Charged side chains are comfortable in water, and a binder that covers them has to make up for the water they lose. That is the problem posed by this site on a DUF6309 family protein from Nocardiopsaceae, where helices and loops mix glutamates and arginines with aromatic and aliphatic side chains. The binder is an antibody Fv. Nothing here is measured: every structure and every effect on binding comes from prediction.

Target sequence (possibly one domain of the protein): MKTIATVTPDDVLRRFRATHPVSDEVSRRTNEYAEGILDLASRQLGGTWHRVALDREDVLATVLPWHTGEGGELVLVDPEGTTVADAVDTLSSWEGRYIESNPVCWGKLAWHAAADPSPVFLSSSAVDHPYYERLERTDALTHLDGLHRMLAWALWGRLPDGPRLEAYVAGPL

Starting design: VH: QVQLQESGPGLVKPSETLSLTCTVSGYSPFMDVLDNWIRQPFGKGLEWMGYIDLNGKTSFNPSLKNRVTISRDTSKNQFSLKLSSVTAADTAVYYCARTGDDGYILYWGQGTTVTVSS VL: DIQMTQSPSSLSASVGDRVTITCRASQDIDNYLNWYQQKPGKAPKLLIYYSSYRYSGVPSRFSGSGSGTDYTFTISSLQPEDIATYFCQQSYEDPWTFGGGTKLEIK

This is the structural model for those sequences.
Amino acid sequence: MKTIATVTPDDVLRRFRATHPVSDEVSRRTNEYAEGILDLASRQLGGTWHRVALDREDVLATVLPWHTGEGGELVLVDPEGTTVADAVDTLSSWEGRYIESNPVCWGKLAWHAAADPSPVFLSSSAVDHPYYERLERTDALTHLDGLHRMLAWALWGRLPDGPRLEAYVAGPL
Amino acid sequence: QVQLQESGPGLVKPSETLSLTCTVSGYSPFMDVLDNWIRQPFGKGLEWMGYIDLNGKTSFNPSLKNRVTISRDTSKNQFSLKLSSVTAADTAVYYCARTGDDGYILYWGQGTTVTVSS
Amino acid sequence: DIQMTQSPSSLSASVGDRVTITCRASQDIDNYLNWYQQKPGKAPKLLIYYSSYRYSGVPSRFSGSGSGTDYTFTISSLQPEDIATYFCQQSYEDPWTFGGGTKLEIK
């Protein structure tokens, strides 16, 4: 991971909005929720963000919070959390079962397999919020926004050897 | 394995405030859940009253004319409904409910009957 | 507000019959249409989300289709345990709204 600059919460919010266009009421609601998480991370972790460049190892080691598939039966990430690397292994072990029971989520992954990369938003430690309250790893890079992007990039071999993926990290590095 | 359970008085007098609490047990796997209050008068359809997200942002049914407040206590895994100035028309079964990812309502409480009567 | 017009309001059919229930939205809701089953004295239960996707554990005889303003729920071969009231619900725009329900009975 290479630190490029220290940035403000307003800089992060502008970048988030530039890469998350609002096209309908559903996208408006989804974006407002994510902005709330970014704001919470700002307030809890000292108000400092870093623009960074991630490499393959940085992304694979990023902690994901609890995430279940659309059907509710396939637990991709347990409440204690897991890394992007382990989540990719879990997805691969399910083969066609994931696609069959999670067509909307799979569509998001497939879209990001080909789409231009956009920045992900992380924290340097776990944020105090119900979404993160059971995480076992609390002092690692932790997902705030960009789960489907990171999974897709890992699944389709798009993670770079050197630090080239744009990301924003709340809190001290 | 998420379970929701409503609690509160089953009888409320006209013009008073109806107050209900939903206790959530288990852990929701979805990122952007919405916690809802939905009511159903006897023999009638379902009426969405409003939701609160995990950040505390709310949306309410405008048909309830600003009588609704929904709040969250994250330390207790609870969210609550207040409905002010109740009348007999507010007699219903009240459900608390939690969404999955796209606003489909996945987890429902058992429902609690609230009767508005003098 | 988006009005959901559900029809029929009641339906009587025999075991093995194909049952069709429709919902029409007053505007395009872009497939944000969900179907619920409610048995007497119980909370509703999700069957179909996003117009056509069966929720986990829902029997394959239940299906949904449609787009835009017109949506259809189908039971391909009615079973005795399917006696319930069925509701559609749009989640495209606040306030979320439900259809009036279809009470399904066995002859």
């Amino acid at each position: 991971m290479k630190t490029i600059a220290t940035v403000t919460p307003d800089d992060v919010l502008r970048r988030f909005r530039a890469t998350h266009p609002v096209s309908d009421e559903v996208s408006r609601r989804t974006n407002e929720y994510a902005e709330g998480i970014l704001d919470l991370a700002s307030r809890q972790l000292g108000g400092t963000w870093h623009r960074v460049a991630l490499d393959r190892e940085d992304v694979l080691a990023t902690v994901l919070p609890w995430h279940t598939g659309e059907g509710g039966e396939l637990v991709l990430v347990d409440p204690e959390g897991t890394t992007v690397a382990d989540a990719v292994d879990t997805l691969s072990s399910w083969e066609g079962r994931y696609i069959e029971s999670n067509p909307v989520c799979w569509g998001k992954l497939a879209w990001h397999a080909a789409a231009d990369p956009s920045p992900v938003f992380l924290s340097s430690s776990a944020v105090d919020h119900p979404y993160y309250e059971r995480l076992e790893r609390t002092d690692a890079l932790t997902h705030l926004d960009g789960l489907h992007r990171m999974l897709a990039w890992a699944l389709w071999g798009r993670l770079p050897d050197g630090p080239r993926l744009e990301a924003y990290v709340a809190g001290p590095l | 394995q998420v379970q929701l359970q409503e609690s509160g008085p089953g009888l409320v007098k006209p013009s008073e405030t109806l107050s209900l609490t939903c206790t959530v047990s288990g852990y929701s796997p979805f990122m952007d859940v919405l916690d809802n209050w939905i009511r159903q008068p006897f023999g009638k359809g379902l009426e969405w009253m409003g939701y609160i997200d995990l950040n505390g942002k709310t949306s309410f049914n405008p048909s309830l004319k600003n009588r609704v407040t929904i709040s969250r206590d994250t330390s207790k895994n609870q969210f609550s409904l207040k409905l002010s100035s109740v009348t007999a028309a507010d007699t219903a079964v009240y459900y608390c409910a939690r969404t999955g990812d796209d606003g489909y309502i996945l987890y429902w409480g058992q429902g609690t009957t609230v009767t508005v009567s003098s | 507000d988006i009005q959901m017009t559900q029809s029929p309001s009641s339906l009587s059919a025999s075991v093995g019959d194909r049952v069709t229930i429709t919902c029409r939205a007053s505007q395009d809701i872009d497939n944000y249409l969900n179907w619920y089953q409610q048995k007497p004295g119980k909370a509703p239960k999700l069957l179909i989300y996003y117009s056509s996707y069966r929720y986990s554990g829902v029997p394959s005889r239940f299906s949904g289709s449609g787009s835009g303003t017109d949506y259809t729920f189908t039971i391909s071969s009615l079973q005795p345990e399917d006696i319930a009231t069925y509701f559609c619900q749009q989640s495209y725009e606040d306030p979320w709204t439900f259809g009036g329900g279809t009470k399904l009975e066995i002859k």

H: and L: mark the antibody's heavy and light chains, and residues without a prefix belong to the target. Numbering runs sequentially along each chain, rather than following an antibody scheme. Each variant makes one edit to the best design so far and is compared with it.

## Variant 1: H:Leu54Tyr

H:Leu54Tyr, in CDR-H2, ranks worse and is dropped. The leucine rests against Tyr33 and His129, while the tyrosine keeps only Tyr33. Hydrogen bonds from H:Asn55 to His129 and from H:Pro29 to the Thr68 backbone also disappear, suggesting that the larger ring disturbs its neighbours.

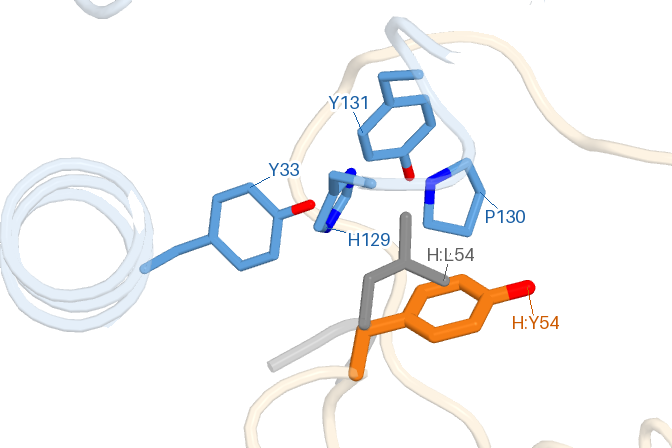
H:Leu54Tyr near Tyr33, His129, Pro130 and Tyr131, with the old side chain gray, the new one orange and target residues blue. Throughout, dashed lines are the polar contacts of just the one model drawn; the description keeps to bonds found in a majority of the models.

## Variant 2: H:Asn55Phe

One position along, H:Asn55Phe is expected to enhance affinity and is carried forward. The asparagine lies on Tyr33 and Gly36, hydrogen bonding to His129 and the Tyr33 backbone. Phenylalanine gives up those bonds but stays against all three residues and reaches Ile37 and Leu40. Covering this largely nonpolar helix face probably repays the loss. Elsewhere, a few packing contacts shift and L:Ser91 gains a backbone hydrogen bond to Arg29.

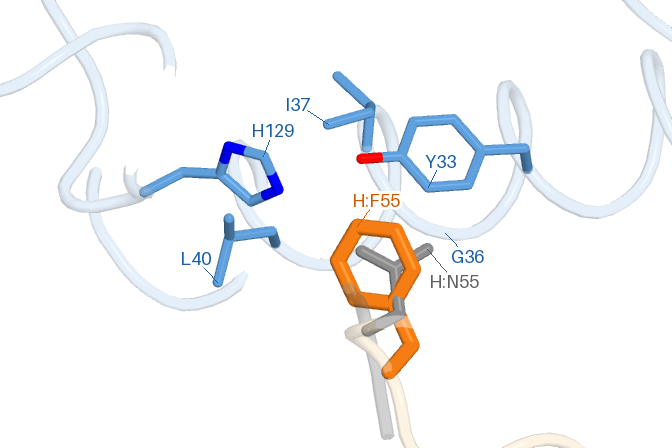
H:Asn55Phe with Tyr33, Gly36, Ile37, Leu40 and His129.

## Variant 3: L:Ser91Lys

L:Ser91Lys, in CDR-L3, ranks far worse and is discarded. The serine's backbone hydrogen bonds to Arg29, but with lysine the complex cannot be placed reliably, so there are no new contacts to read. A long, positive side chain beside an arginine could plausibly cause both crowding and repulsion.

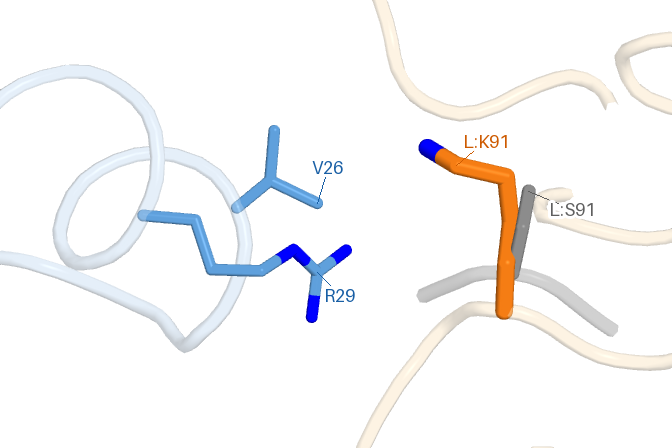
L:Ser91Lys beside Val26 and Arg29.

## Variant 4: H:Asp102Leu

The design ranks better with H:Asp102Leu, in CDR-H3, and the edit stays. The aspartate only grazes Arg29, whereas leucine settles against Glu70 and Val104. The likely benefit is that a nonpolar group now meets the valine, with one less negative charge near the glutamate. H:Tyr104 also comes into contact with Glu70, and H:Asp32 gains a backbone hydrogen bond to Tyr131.

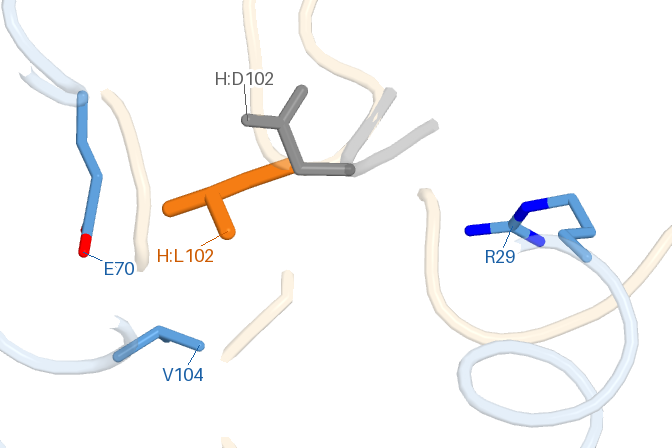
H:Asp102Leu among Arg29, Glu70 and Val104.

## Variant 5: H:Asp53Phe

Back in CDR-H2, H:Asp53Phe leaves the ranking about the same and is not kept. The aspartate touches Tyr33, and the ring extends that contact to Arg29 and Glu32. Covering charged residues with a nonpolar group may cost as much as the extra packing earns.

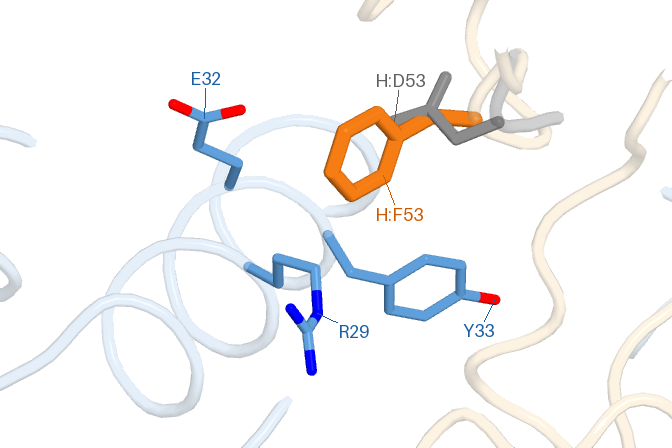
H:Asp53Phe with Arg29, Glu32 and Tyr33.

## Variant 6: H:Leu34Ile

H:Leu34Ile, in CDR-H1, is expected to reduce affinity, so leucine stays. Both isomers make only glancing contact with Arg29, and the contacts do not explain the result. Isoleucine branches closer to the backbone, which might fit less well within the antibody itself.

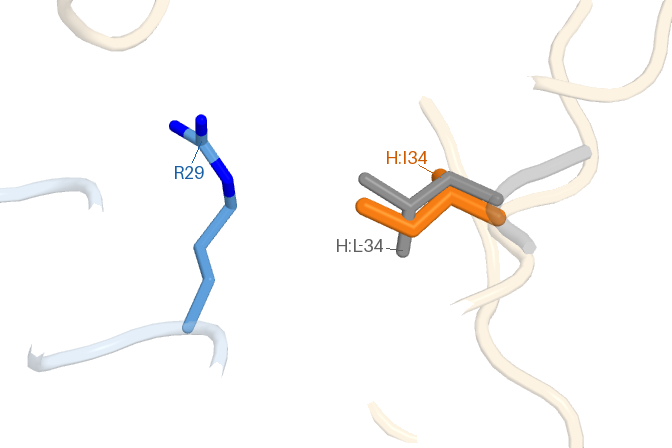
H:Leu34Ile near Arg29.

## Variant 7: L:Tyr49Phe

The framework edit L:Tyr49Phe ranks worse and is set aside. The tyrosine lies against Glu70 and Gly71 and hydrogen bonds to the backbones of Gly71 and Ser101. Phenylalanine, lacking the hydroxyl, retains only the packing on Gly71, and L:Tyr53 and L:Tyr55 lose contact with Ser101 and Gly72, respectively. The hydroxyl appears to fasten this part of the light chain to the target.

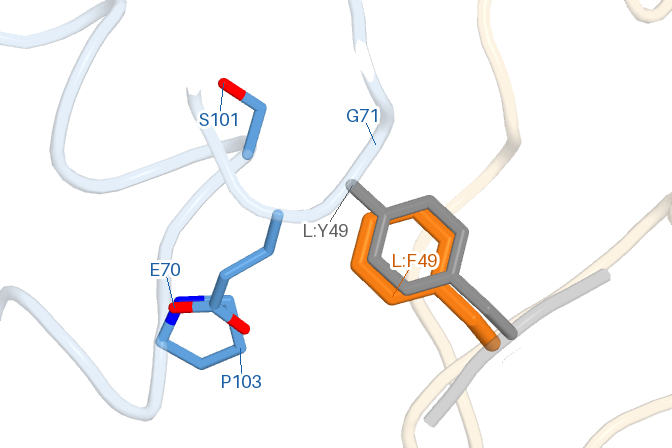
L:Tyr49Phe with Glu70, Gly71, Ser101 and Pro103.

## Variant 8: L:Asp94Glu

Lengthening a CDR-L3 side chain with L:Asp94Glu is expected to reduce affinity, and aspartate is retained. Either acid forms salt bridges with Arg28 and Arg29 while sitting near the like charge of Glu25, to which glutamate adds a backbone hydrogen bond. Farther away, H:Tyr104 loses its bond to the Glu70 backbone and H:Tyr27 switches its bond from Glu133 to Arg134. The extra length may nudge the whole Fv.

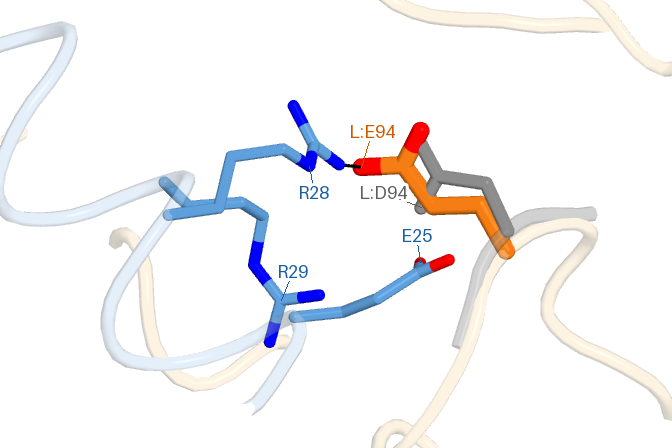
L:Asp94Glu beside Glu25, Arg28 and Arg29.

## Variant 9: H:Tyr27Arg

With H:Tyr27Arg, in CDR-H1, expected affinity is essentially unchanged, and tyrosine remains. Both side chains lie against Trp66 and Glu133, and arginine turns the hydrogen bond with Glu133 into a salt bridge. Water may compete well enough here that a charge pair offers no advantage.

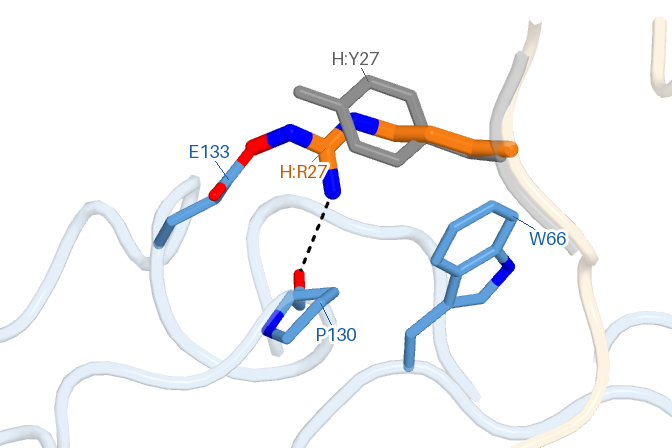
H:Tyr27Arg with Trp66, Pro130 and Glu133.

## Variant 10: L:Tyr32Trp

L:Tyr32Trp, in CDR-L1, ranks worse and goes no further. Tryptophan rests on Val26 just as tyrosine does, finding no new partner. Meanwhile, H:Met31 and H:Asp32 lose their backbone hydrogen bonds to Tyr131, so the bulkier ring may be unsettling the fit across the interface.

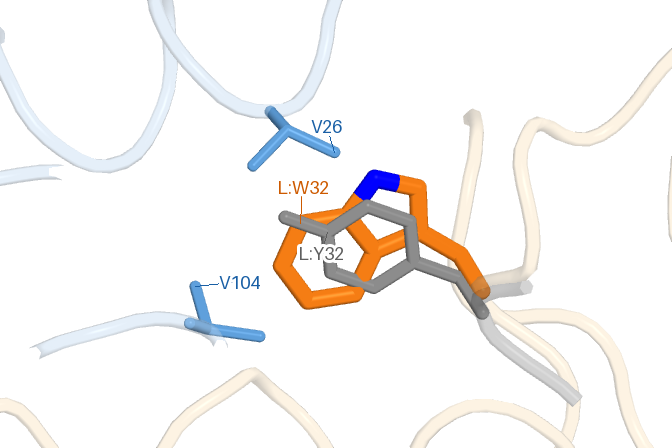
L:Tyr32Trp near Val26 and Val104.

## Variant 11: H:Ser28Glu

H:Ser28Glu, in CDR-H1, makes no clear difference to the ranking and is left out. Serine just brushes Trp66, while glutamate makes fuller contact. Against that, H:Tyr27 loses its hydrogen bond to Glu133 and H:Pro29 its backbone bond to Thr68, and H:Tyr104 changes how it bonds to Glu70. The gains and losses seem to cancel.

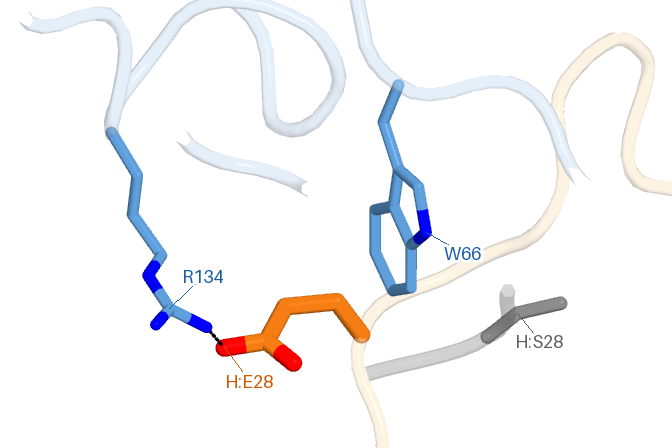
H:Ser28Glu near Trp66 and Arg134.

## Variant 12: H:Leu54Ala

The ranking holds about level with H:Leu54Ala, and leucine is kept. Alanine scarcely reaches Tyr33, which the leucine lies against, and H:Asp32 loses its backbone hydrogen bond to Tyr131. The leucine's packing apparently contributes little, so the earlier result with tyrosine more likely reflects a poorly fitting ring than the loss of leucine.

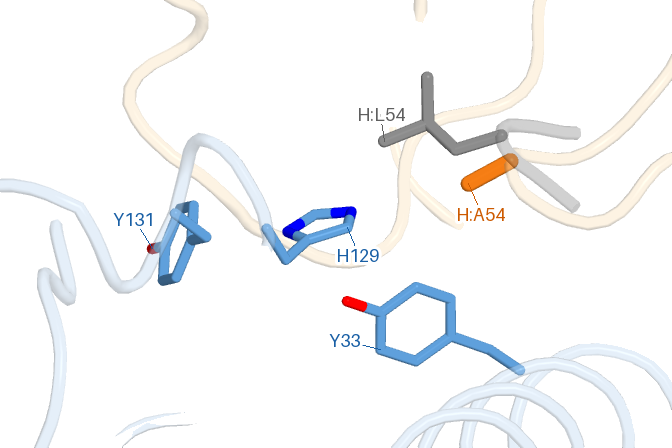
H:Leu54Ala with Tyr33, His129 and Tyr131.

## Variant 13: H:Gly103Phe

H:Gly103Phe, in CDR-H3, is expected to enhance affinity and joins the best design so far. Glycine has no lasting contact with the target, but phenylalanine lies against Val26 and Arg29. An aromatic ring suits both a valine and an arginine's long chain and flat tip, and it probably fills unused space. L:Tyr92 also gains contact with Val26 and a hydrogen bond to Asp24, and H:Tyr51 bonds to Arg28, although H:Asp32 loses its backbone bond to Tyr131.

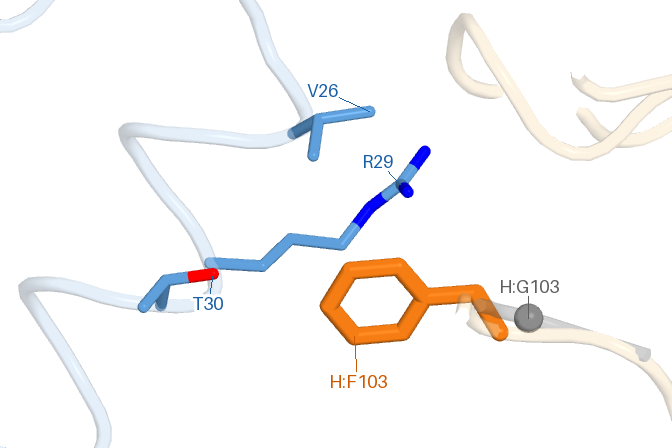
H:Gly103Phe with Val26, Arg29 and Thr30.

## Variant 14: H:Leu54Ile

H:Leu54Ile ranks about the same and is not adopted. The leucine now only skims Tyr33 and His129. Isoleucine sits more firmly on Tyr33, but H:Met31 loses its backbone hydrogen bond to that residue. As with alanine, the choice of aliphatic side chain seems to matter little here.

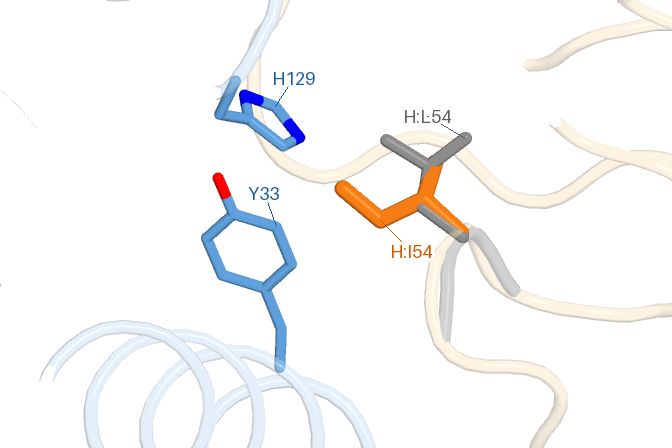
H:Leu54Ile beside Tyr33 and His129.

## Variant 15: H:Tyr104Glu

Expected affinity falls with H:Tyr104Glu, in CDR-H3, so the tyrosine stays. It lies against Glu70 and hydrogen bonds to that residue's backbone, whereas glutamate finds no stable contact. H:Asp101 also leaves Glu70, H:Phe30 leaves Thr68, and nearby light-chain tyrosines rearrange their contacts. Losing the ring and bringing negative charge toward an acidic loop probably both contribute.

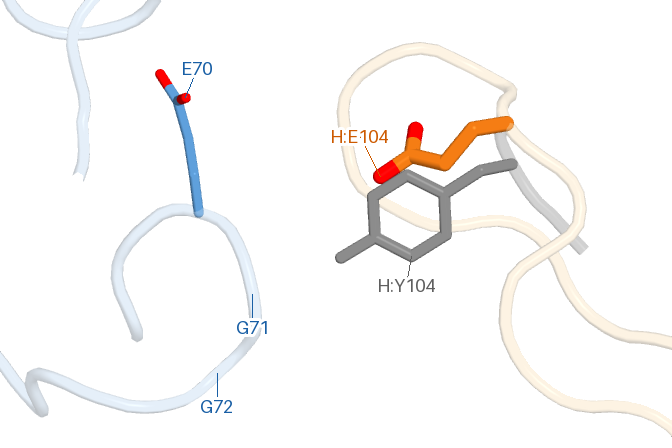
H:Tyr104Glu near Glu70, Gly71 and Gly72.

## Variant 16: L:Asp94Asn

L:Asp94Asn has no appreciable effect on expected affinity and is not carried forward. The aspartate's salt bridges with Arg28 and Arg29 and its contacts with Glu25 give way to a hydrogen bond with Arg29, and H:Tyr51 loses its bond to Arg28. Relief from repulsion by Glu25 may offset these losses. Taken with the glutamate variant, this suggests that length matters more here than charge.

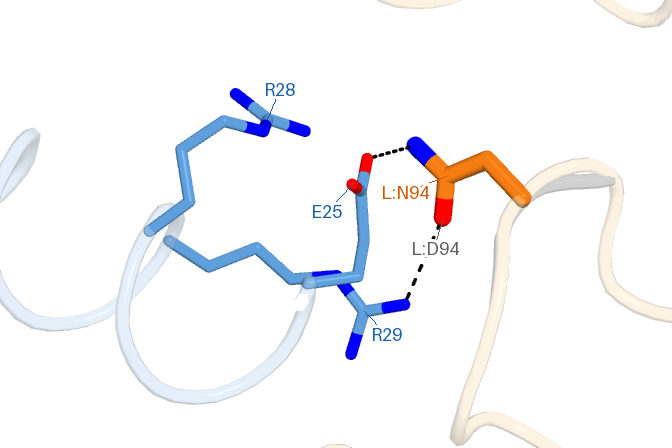
L:Asp94Asn with Glu25, Arg28 and Arg29.

## Variant 17: L:Ser91Glu

L:Ser91Glu ranks worse and is dropped. Glutamate keeps the serine's backbone hydrogen bond to Arg29 but forms no salt bridge with it. Despite some new contacts elsewhere, L:Tyr49 loses its bonds to the Gly71 and Ser101 backbones, and H:Tyr104 its packing on Glu70. Since lysine also ranks worse, the likely problem is limited room for a long, charged side chain of either sign.

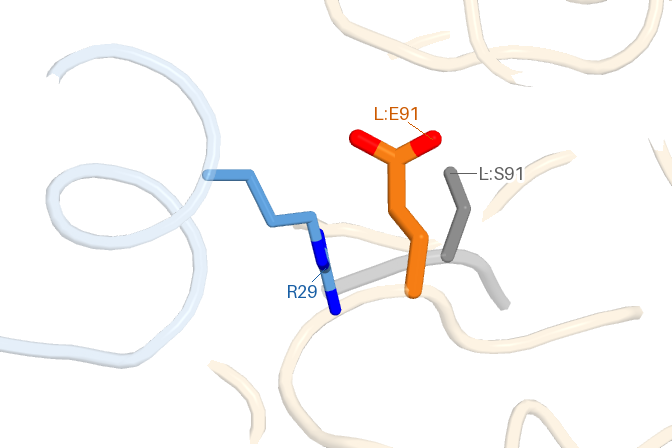
L:Ser91Glu beside Arg29.

## The resulting design

The best design overall carries H:Asn55Phe, H:Asp102Leu and H:Gly103Phe. It ranks far better than the starting design, and its interface is predicted with confidence.

Final design: VH: QVQLQESGPGLVKPSETLSLTCTVSGYSPFMDVLDNWIRQPFGKGLEWMGYIDLFGKTSFNPSLKNRVTISRDTSKNQFSLKLSSVTAADTAVYYCARTGDLFYILYWGQGTTVTVSS VL: DIQMTQSPSSLSASVGDRVTITCRASQDIDNYLNWYQQKPGKAPKLLIYYSSYRYSGVPSRFSGSGSGTDYTFTISSLQPEDIATYFCQQSYEDPWTFGGGTKLEIK

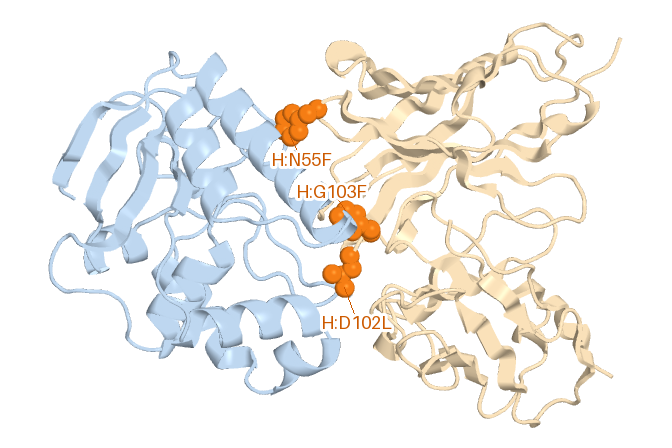
The whole final complex, with the target pale blue, the binder pale orange and the side chains that differ from the start as orange spheres.

## What this target wants

The predictions favor hydrophobic side chains that reach uncovered nonpolar surface: phenylalanine at H:55 for the helix face from Tyr33 to Leu40, leucine at H:102 for Val104, and phenylalanine at H:103 for Val26 and Arg29. Around Glu70 and Gly71, they favor tyrosines at L:49 and H:104, which combine packing with hydrogen bonds to the target's backbone.

Other positions are more forgiving. H:27 accepts tyrosine or arginine against Trp66 and Glu133, H:54 accepts alanine, leucine or isoleucine, and L:94 accepts a short polar side chain, charged or not. Added contact at H:28 or H:53 brings no predicted gain.

The models argue against long, charged replacements for L:Ser91, glutamate at L:94 or H:104, isoleucine at H:34, and bulkier side chains like tyrosine at H:54 or tryptophan at L:32. Although this site is rich in charges, the predicted gains come with covering its nonpolar patches while keeping the tyrosine hydrogen bonds in place.